Designing a nanobody against a bacterial carboxymuconolactone decarboxylase-like domain-containing protein

Here is our target, the decarboxylase-like protein: MKSRIDSPATIVPDATQALQALGKALFASAEQAGIPKRTLFLAYLRASQINGDSVCVDLHSRNALATGESAERLLAVSAWRETQYFNDSERSTLALSEAVTRLNDRVDPVPDEIFNEAARHFDVQALATLIAGISTANLWNRLNVSTRQIVTVSESK

And here is the starting nanobody: QLQLVESGGGLVQAGGSLRLSCTASGSGYDMGWFRQGPGKEREFVAYISYERGSTYYADSVKGRFTISRDNAKNTLYLQMNSLKSEDTAVYYCAALTYEYGFPGNVWGKGTRVTVSS

This is the structural model for those sequences.
């Protein structure tokens, strides 16, 4: 399958530099706020699965593995509610990622149950960082999906 | 980890030419060149897409610089002609990846180009 156009990230390089700076700032804020990298990648992976962005599903999975995540946990992310792989903090993060990703199809898209459970595990700075990160992941999902960017399968050697 | 190694920088007289190379440790990336002049911010020079091979140039280099790639060698090139003193900069190879969990450029260490009058 061929993309509709080259990636917006390539066509509009100044916008890409700004988005890269945003990503760096959020990564630094997450580290300062004590959000584990594996938790960020779980949230980003879940959003990318919901949005059908194969590029980001592949990348967030690879980034998670590079930080020591297990393949078994990554395979379980799409069914996280029905597994025992994820602790309460991770479960609250996955629920929040789903809600923030599905805003326009719900009456109360981020209900108090979901938001308050995340707030039990993350202070205000961490929670703001996590929500901004999920929102940024959604931004990139939109750019990739709307232009039909797909992951290129590398040949194993 | 994707690695980018630039080469080909040097000292050249105004009006002259240089060809920069960048070897990547992997394939499948949109790639390009950025530069940072003395006391300036890093600025876009040129990009070439992987899928289509389409090229994109900053206005300041159009007609003088040509970006190309050899996918068999995982190598990116920048042919710089009609060089001006304003082209003096450290030139960085870039590849579009998700380095910090989001899209952005992975950068090489840079290669210095000095254009003397």
């Amino acid at each position: 399958m061929k993309s509709r156009i080259d990636s917006p990230a390539t066509i509009v390089p100044d916008a890409t530099q700004a988005l890269q700076a945003l990503g760096k700032a959020l990564f630094a804020s997450a580290e300062q706020a004590g959000i584990p990298k594996r938790t960020l990648f779980l949230a980003y992976l879940r959003a990318s699965q919901i949005n059908g962005d194969s590029v980001c599903v592949d990348l967030h999975s690879r980034n998670a593995l590079a930080t020591g995540e297990s393949a078994e946990r990554l395979l379980a992310v799409s069914a996280w509610r029905e597994t025992q792989y994820f602790n309460d903090s991770e479960r609250s993060t996955l629920a929040l990622s789903e809600a923030v990703t599905r805003l326009n199809d719900r009456v109360d898209p981020v209900p108090d149950e979901i938001f308050n459970e995340a707030a039990r595990h993350f202070d205000v700075q961490a929670l703001a960082t996590l929500i901004a990160g999920i929102s940024t992941a959604n931004l990139w999902n939109r750019l990739n999906v709307s232009t039909r960017q797909i992951v290129t399968v590398s040949e194993s050697k | 980890q994707l690695q980018l190694v630039e080469s080909g920088g040097g000292l050249v007289q105004a009006g002259g030419s240089l060809r920069l190379s960048c070897t990547a440790s992997g394939s499948g990336y949109d790639m390009g060149w950025f530069r940072q002049g003395p006391g300036k911010e890093r600025e876009f020079v040129a990009y070439i897409s992987y899928e289509r091979g389409s090229t994109y140039y900053a206005d300041s280099v159009k007609g003088r610089f040509t970006i190309s790639r050899d996918n068999a060698k995982n190598t990116l090139y920048l042919q710089m002609n009609s060089l001006k003193s304003e082209d003096t900069a450290v030139y960085y190879c870039a590849a579009l990846t998700y380095e910090y969990g989001f899209p952005g450029n992975v950068w090489g260490k840079g290669t210095r180009v000095t254009v003397s009058s």

The site is mostly helical. At the target's N-terminal end, S3, D6 and T10 offer hydrogen bonds, and D6 forms a salt bridge with binder R52. The binder's CDR3 loop sets F102 among target G23, Y44, T136, A137 and W140. Numbering runs sequentially along each chain, with no antibody scheme. Every structure and every shift in binding is computed, and none has been checked by experiment.

1. We begin in CDR3 with Y to G at position 100, predicted to be strongly favorable. The tyrosine rests against target K24, whereas glycine has no lasting contact. Elsewhere, though, binder F102 reaches target F27, binder E51 meets target K2, and binder R42 gains a backbone hydrogen bond to target Q17. Removing the ring may let the loop settle better. This mutant becomes the reference, the design to beat.

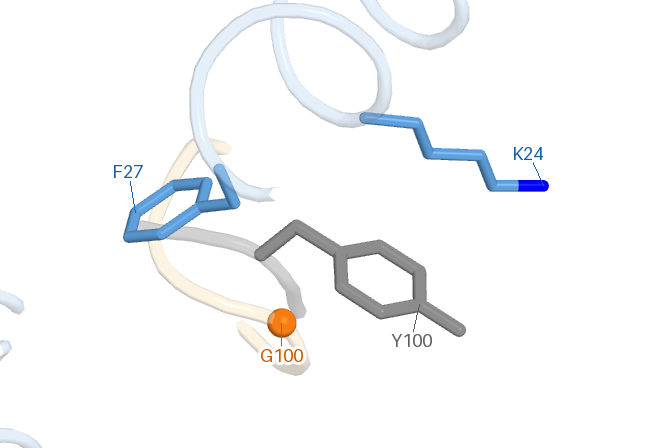
Y to G at position 100 near target K24 and F27, with the old side chain gray, the new residue orange and the target's residues blue. Dashes in these pictures mark polar contacts in a single prediction; the description keeps to bonds found in a majority of the models.

2. The next mutant has G to K at position 26, S to N at 27, E to D at 51 and G to K at 104. The computed verdict is strongly destabilizing for binding. The shorter D51 loses the glutamate's contacts with target K2 and S3. K104 lies against target Q20, but the binder's backbone hydrogen bonds to Q17 and Q20 disappear. We keep the reference.

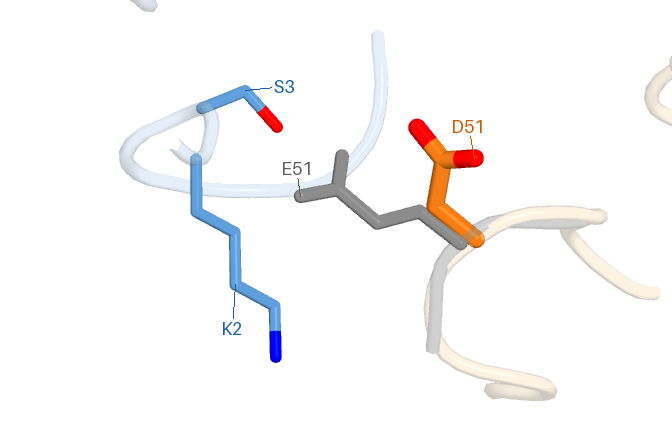
E to D at position 51, with target K2 and S3.

3. Now take E to R at position 51, S to P at 54, G to N at 101 and G to L at 104. Our model estimates that they greatly diminish binding. In the reference, E51 and S54 hydrogen-bond to target S3 and D6, respectively. The mutant cannot be placed reliably, so we have no new contacts to explain the result, and we drop it.

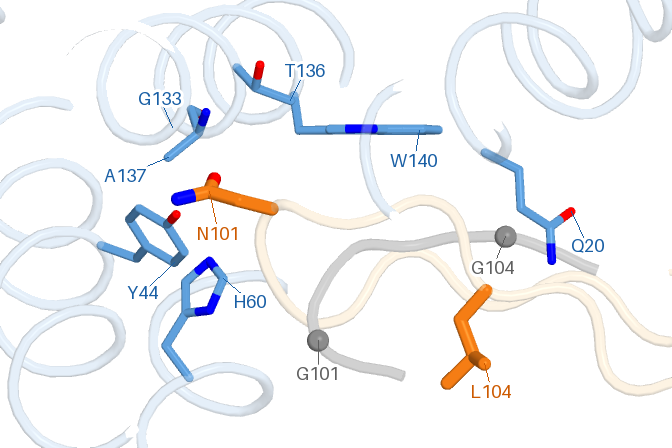
G to N at position 101 and G to L at 104, overlaid on the reference pose, with target Q20, Y44, H60 and W140.

4. We try Y to T at position 47, Y to W at 50, Y to R at 98 and N to Y at 105, and the prediction is favorable. Where Y47 leaned on target T10, threonine hydrogen-bonds to that residue's backbone and touches target P13. Y105 keeps its backbone bond to target Q20, while adding a hydrogen bond to the backbone of target A9 and contact with T16. R98 extends from target V55 to L59, and W50 has no steady partner. The new hydrogen bonds may help, though no change is isolated. All four enter the reference.

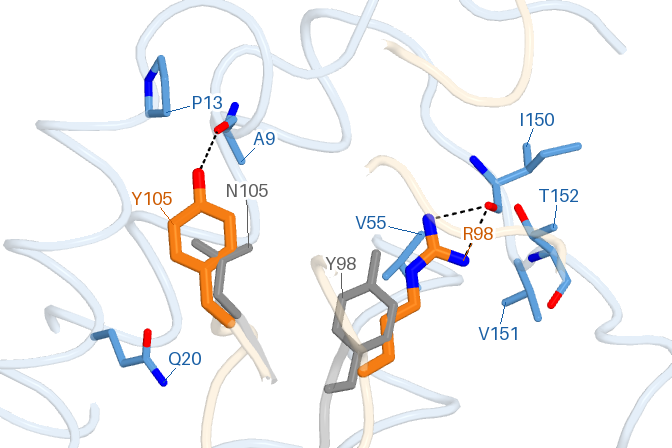
Y to R at position 98 and N to Y at 105, with target A9, P13, Q20 and V55.

5. Next come G to L at position 26, M to E at 31, G to F at 101 and G to S at 104. The computed verdict is stabilizing for binding. G101 offered a backbone hydrogen bond to target N63; phenylalanine instead nestles among target F27, K37, L40, F41 and Y44, a largely hydrophobic patch that should suit a ring. S104 sits more fully against target Q20, while positions 26 and 31 still make no lasting contact. We carry all four forward.

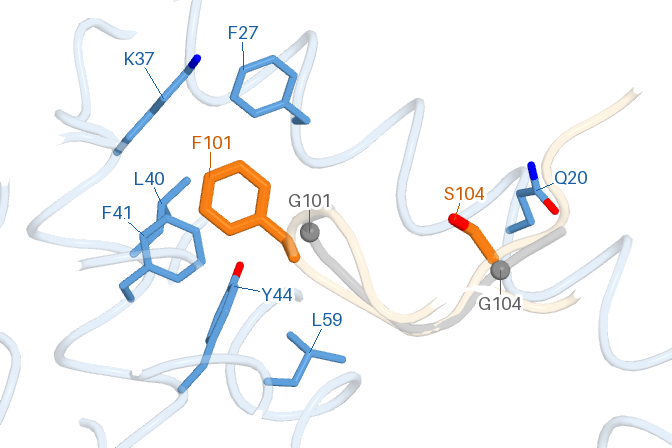
G to F at position 101 and G to S at 104, with target Q20, F27, K37, L40, F41 and Y44.

6. Consider L to G at position 26, G to N at 28, S to N at 54 and P to A at 103. Our model estimates that they diminish binding. Proline touches target L59 and W140, but alanine keeps only W140, and binder R98 loses its backbone bond to target N63. N54 still bonds to target D6, and positions 26 and 28 make little or no contact. A looser CDR3 is one possible cause. The reference stands.

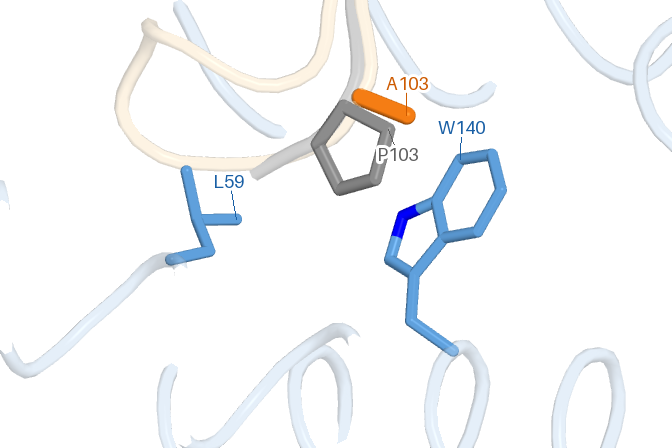
P to A at position 103, with target L59 and W140.

7. With E to W at position 51, S to N at 54, G to Y at 100 and F to V at 101, the prediction is unfavorable. W51 gains contacts with target M1 and T152, and positions 54 and 100 keep their hydrogen bonds. Valine, however, falls short of target K37 and L40, which F101 reached. Thinner packing or renewed bulk at 100 could be responsible. We keep none of these.

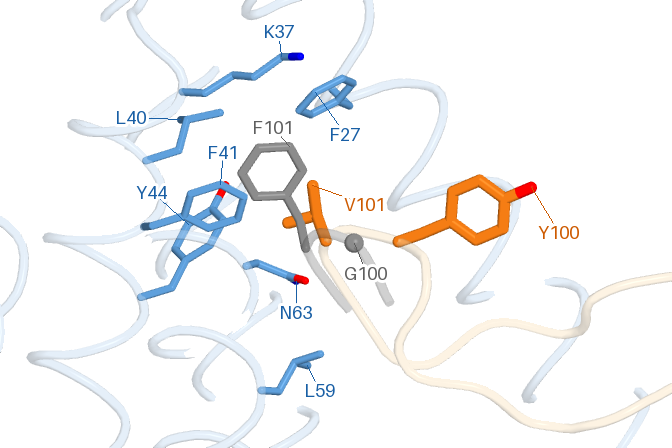
F to V at position 101 and G to Y at 100, with target F27, K37, L40, F41, Y44 and N63.

8. This mutant has D to Q at position 30, Y to V at 56, R to Y at 98 and G to W at 100. The computed verdict is strongly destabilizing for binding. Y56 hydrogen-bonded to target D6 and covered T10 and I11; valine retains only I11. Positions 30 and 98 keep their partners. W100 adds target F27 and K37, yet hydrogen bonds to target A9 and D14 vanish, perhaps because the binder shifts. The reference stays.

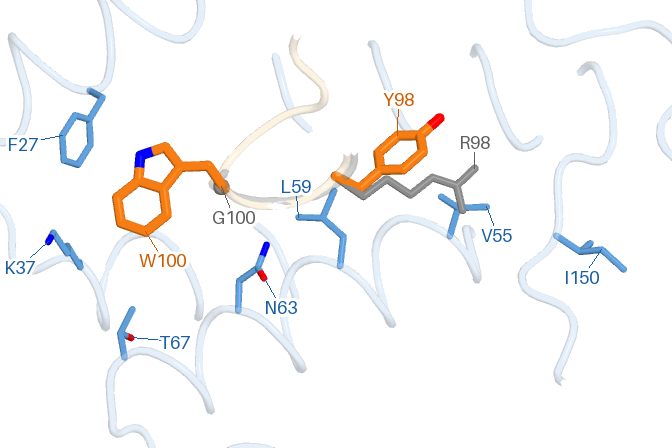
R to Y at position 98 and G to W at 100, with target F27, K37, V55, L59 and N63.

9. Now we make T to I at position 47, E to N at 99, F to L at 101 and P to Y at 103. Our model estimates that binding falls sharply. Isoleucine lacks threonine's hydroxyl and loses the bond to target T10. Of the patch that F101 covered, leucine holds only target F27. Y103 gains a hydrogen bond to target N144, apparently too little to compensate, and we set the mutant aside.

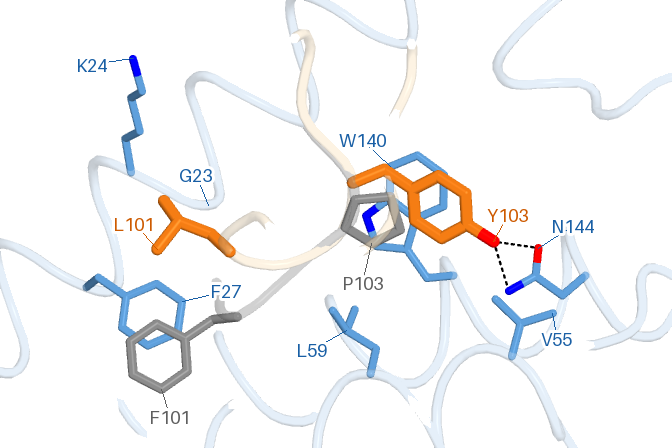
F to L at position 101 and P to Y at 103, with target F27, V55, L59, W140 and N144.

10. For G to P at position 28, D to G at 30, S to T at 49 and E to D at 51, the prediction is strongly unfavorable. G30 gives up the aspartate's hydrogen bond to target T10, and binder T47 loses its bond there too. T49 keeps the bond to target D6, but D51 brings negative charge near that same acid, which probably repels it. Nothing is carried forward.

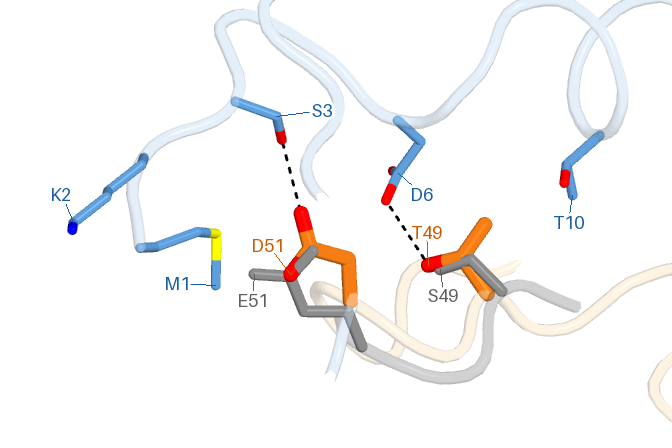
E to D at position 51 and S to T at 49, with target K2, S3, D6 and T10.

11. Here we restore starting residues: R to Y at position 98, F to G at 101, S to G at 104 and Y to N at 105. The computed verdict is strongly destabilizing for binding. G101 vacates the hydrophobic patch, and N105 bonds to target Q20 but misses A9 and T16. Binder F102 picks up target F27, H60 and G133, seemingly a poor substitute. We keep the reference.

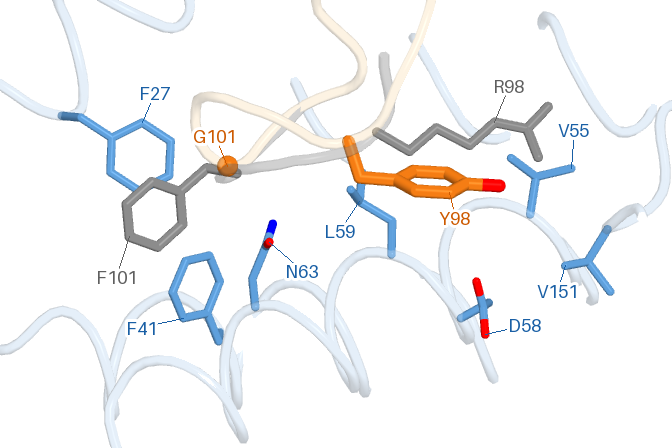
F to G at position 101 and R to Y at 98, with target F27, F41, V55, L59 and N63.

12. What about F to L at position 102 alone? Our model estimates that it greatly diminishes binding. Leucine still meets target Y44, T136 and A137 but loses G23 and W140. This pocket seems to need the reach and flat face of a ring as well as hydrophobicity, so F102 stays.

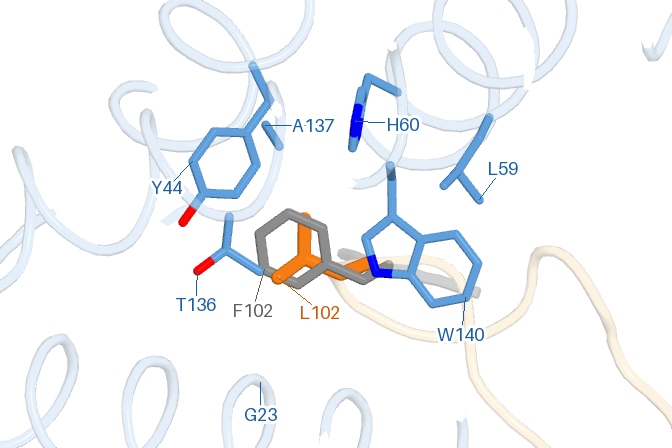
F to L at position 102, with target G23, Y44, T136, A137 and W140.

13. S to K at position 54 is predicted to have essentially no effect. Serine hydrogen-bonds to target D6, while lysine only grazes it despite the opposite charge. That bond may be dispensable because binder S49, R52 and Y56 also engage D6. The reference is unchanged.

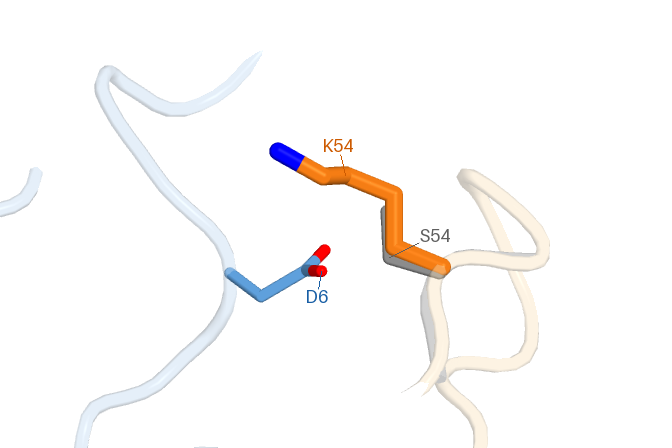
S to K at position 54, with target D6.

14. The next change is F to S at position 102, and the computed verdict is strongly destabilizing for binding. Small, polar serine gives up the ring's packing and merely brushes target L59 and W140. Backbone bonds from the binder's framework to target D14 and Q17 also go, suggesting that the ring helps seat the whole nanobody. We retain phenylalanine.

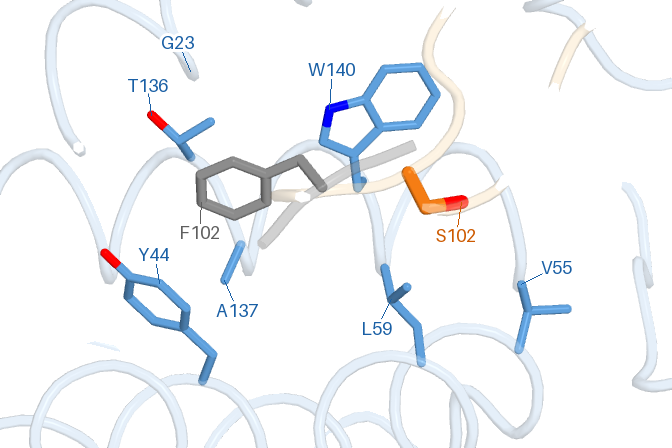
F to S at position 102, with target G23, Y44, L59, T136, A137 and W140.

15. Now take F to K at position 101. Our model estimates that it diminishes binding. Lysine still lies along target F27 and F41, but loses L40 and Y44 and puts positive charge near target K37. Reduced packing and repulsion probably both contribute, and F101 stays.

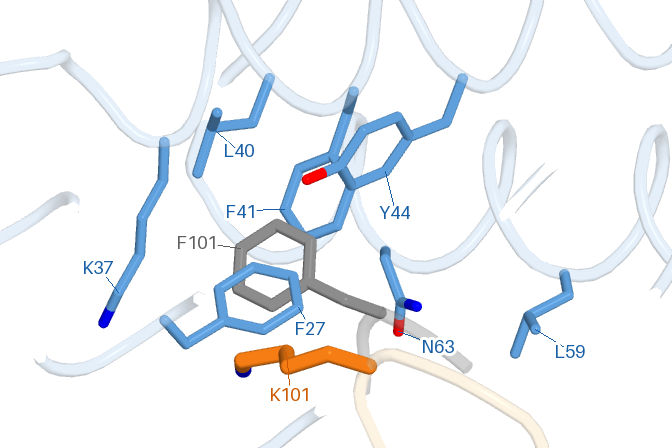
F to K at position 101, with target F27, K37, L40, F41 and Y44.

16. With S to N at position 54, R to Y at 98, F to G at 101 and Y to H at 105, the prediction is strongly unfavorable. N54 preserves the bond to target D6, and Y98 the packing against target V55 and L59. But G101 again empties the hydrophobic patch, and H105, though bonded to target Q20, misses A9 and T16. These losses echo mutant 11 and are the likely cause. The reference stands.

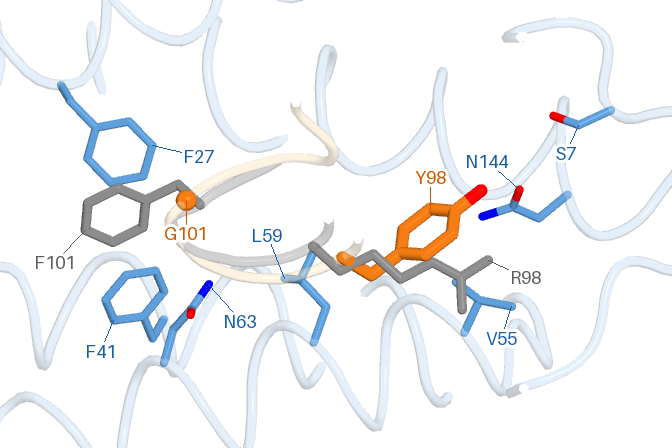
F to G at position 101 and R to Y at 98, with target F27, F41, V55, L59 and N63.

The best design is therefore mutant 5, which also carries the changes of mutants 1 and 4. It is predicted to bind far better than the start, with a confidently modelled interface.

Here is its sequence: QLQLVESGGGLVQAGGSLRLSCTASLSGYDEGWFRQGPGKEREFVATISWERGSTYYADSVKGRFTISRDNAKNTLYLQMNSLKSEDTAVYYCAALTREGFFPSYVWGKGTRVTVSS

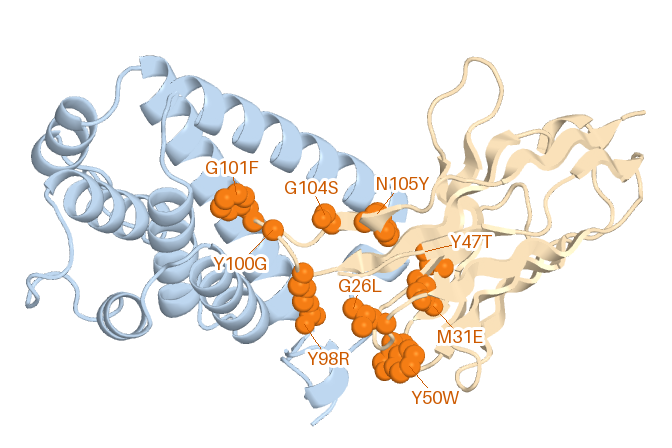
The final complex, with the target pale blue, the binder pale orange and side chains that differ from the start as orange spheres.

So what does this target want? The predictions favor neighboring aromatic rings in CDR3: F102 against target Y44 and W140, and F101 on the patch around target F27 and F41. They also favor glycine just before them, at 100. Single changes support each of these choices.

From grouped changes, and so less certainly, the predictions favor P103 against target L59 and W140, and hydroxyl-bearing T47 and Y105 reaching the target's backbone at T10 and A9. They also favor keeping the polar network that binder D30, S49, R52 and Y56 form around target D6 and T10, although position 54 tolerates lysine. They advise against bulk at binder position 100, smaller nonaromatic side chains at 101 or 102, and like charges beside target K37 or D6.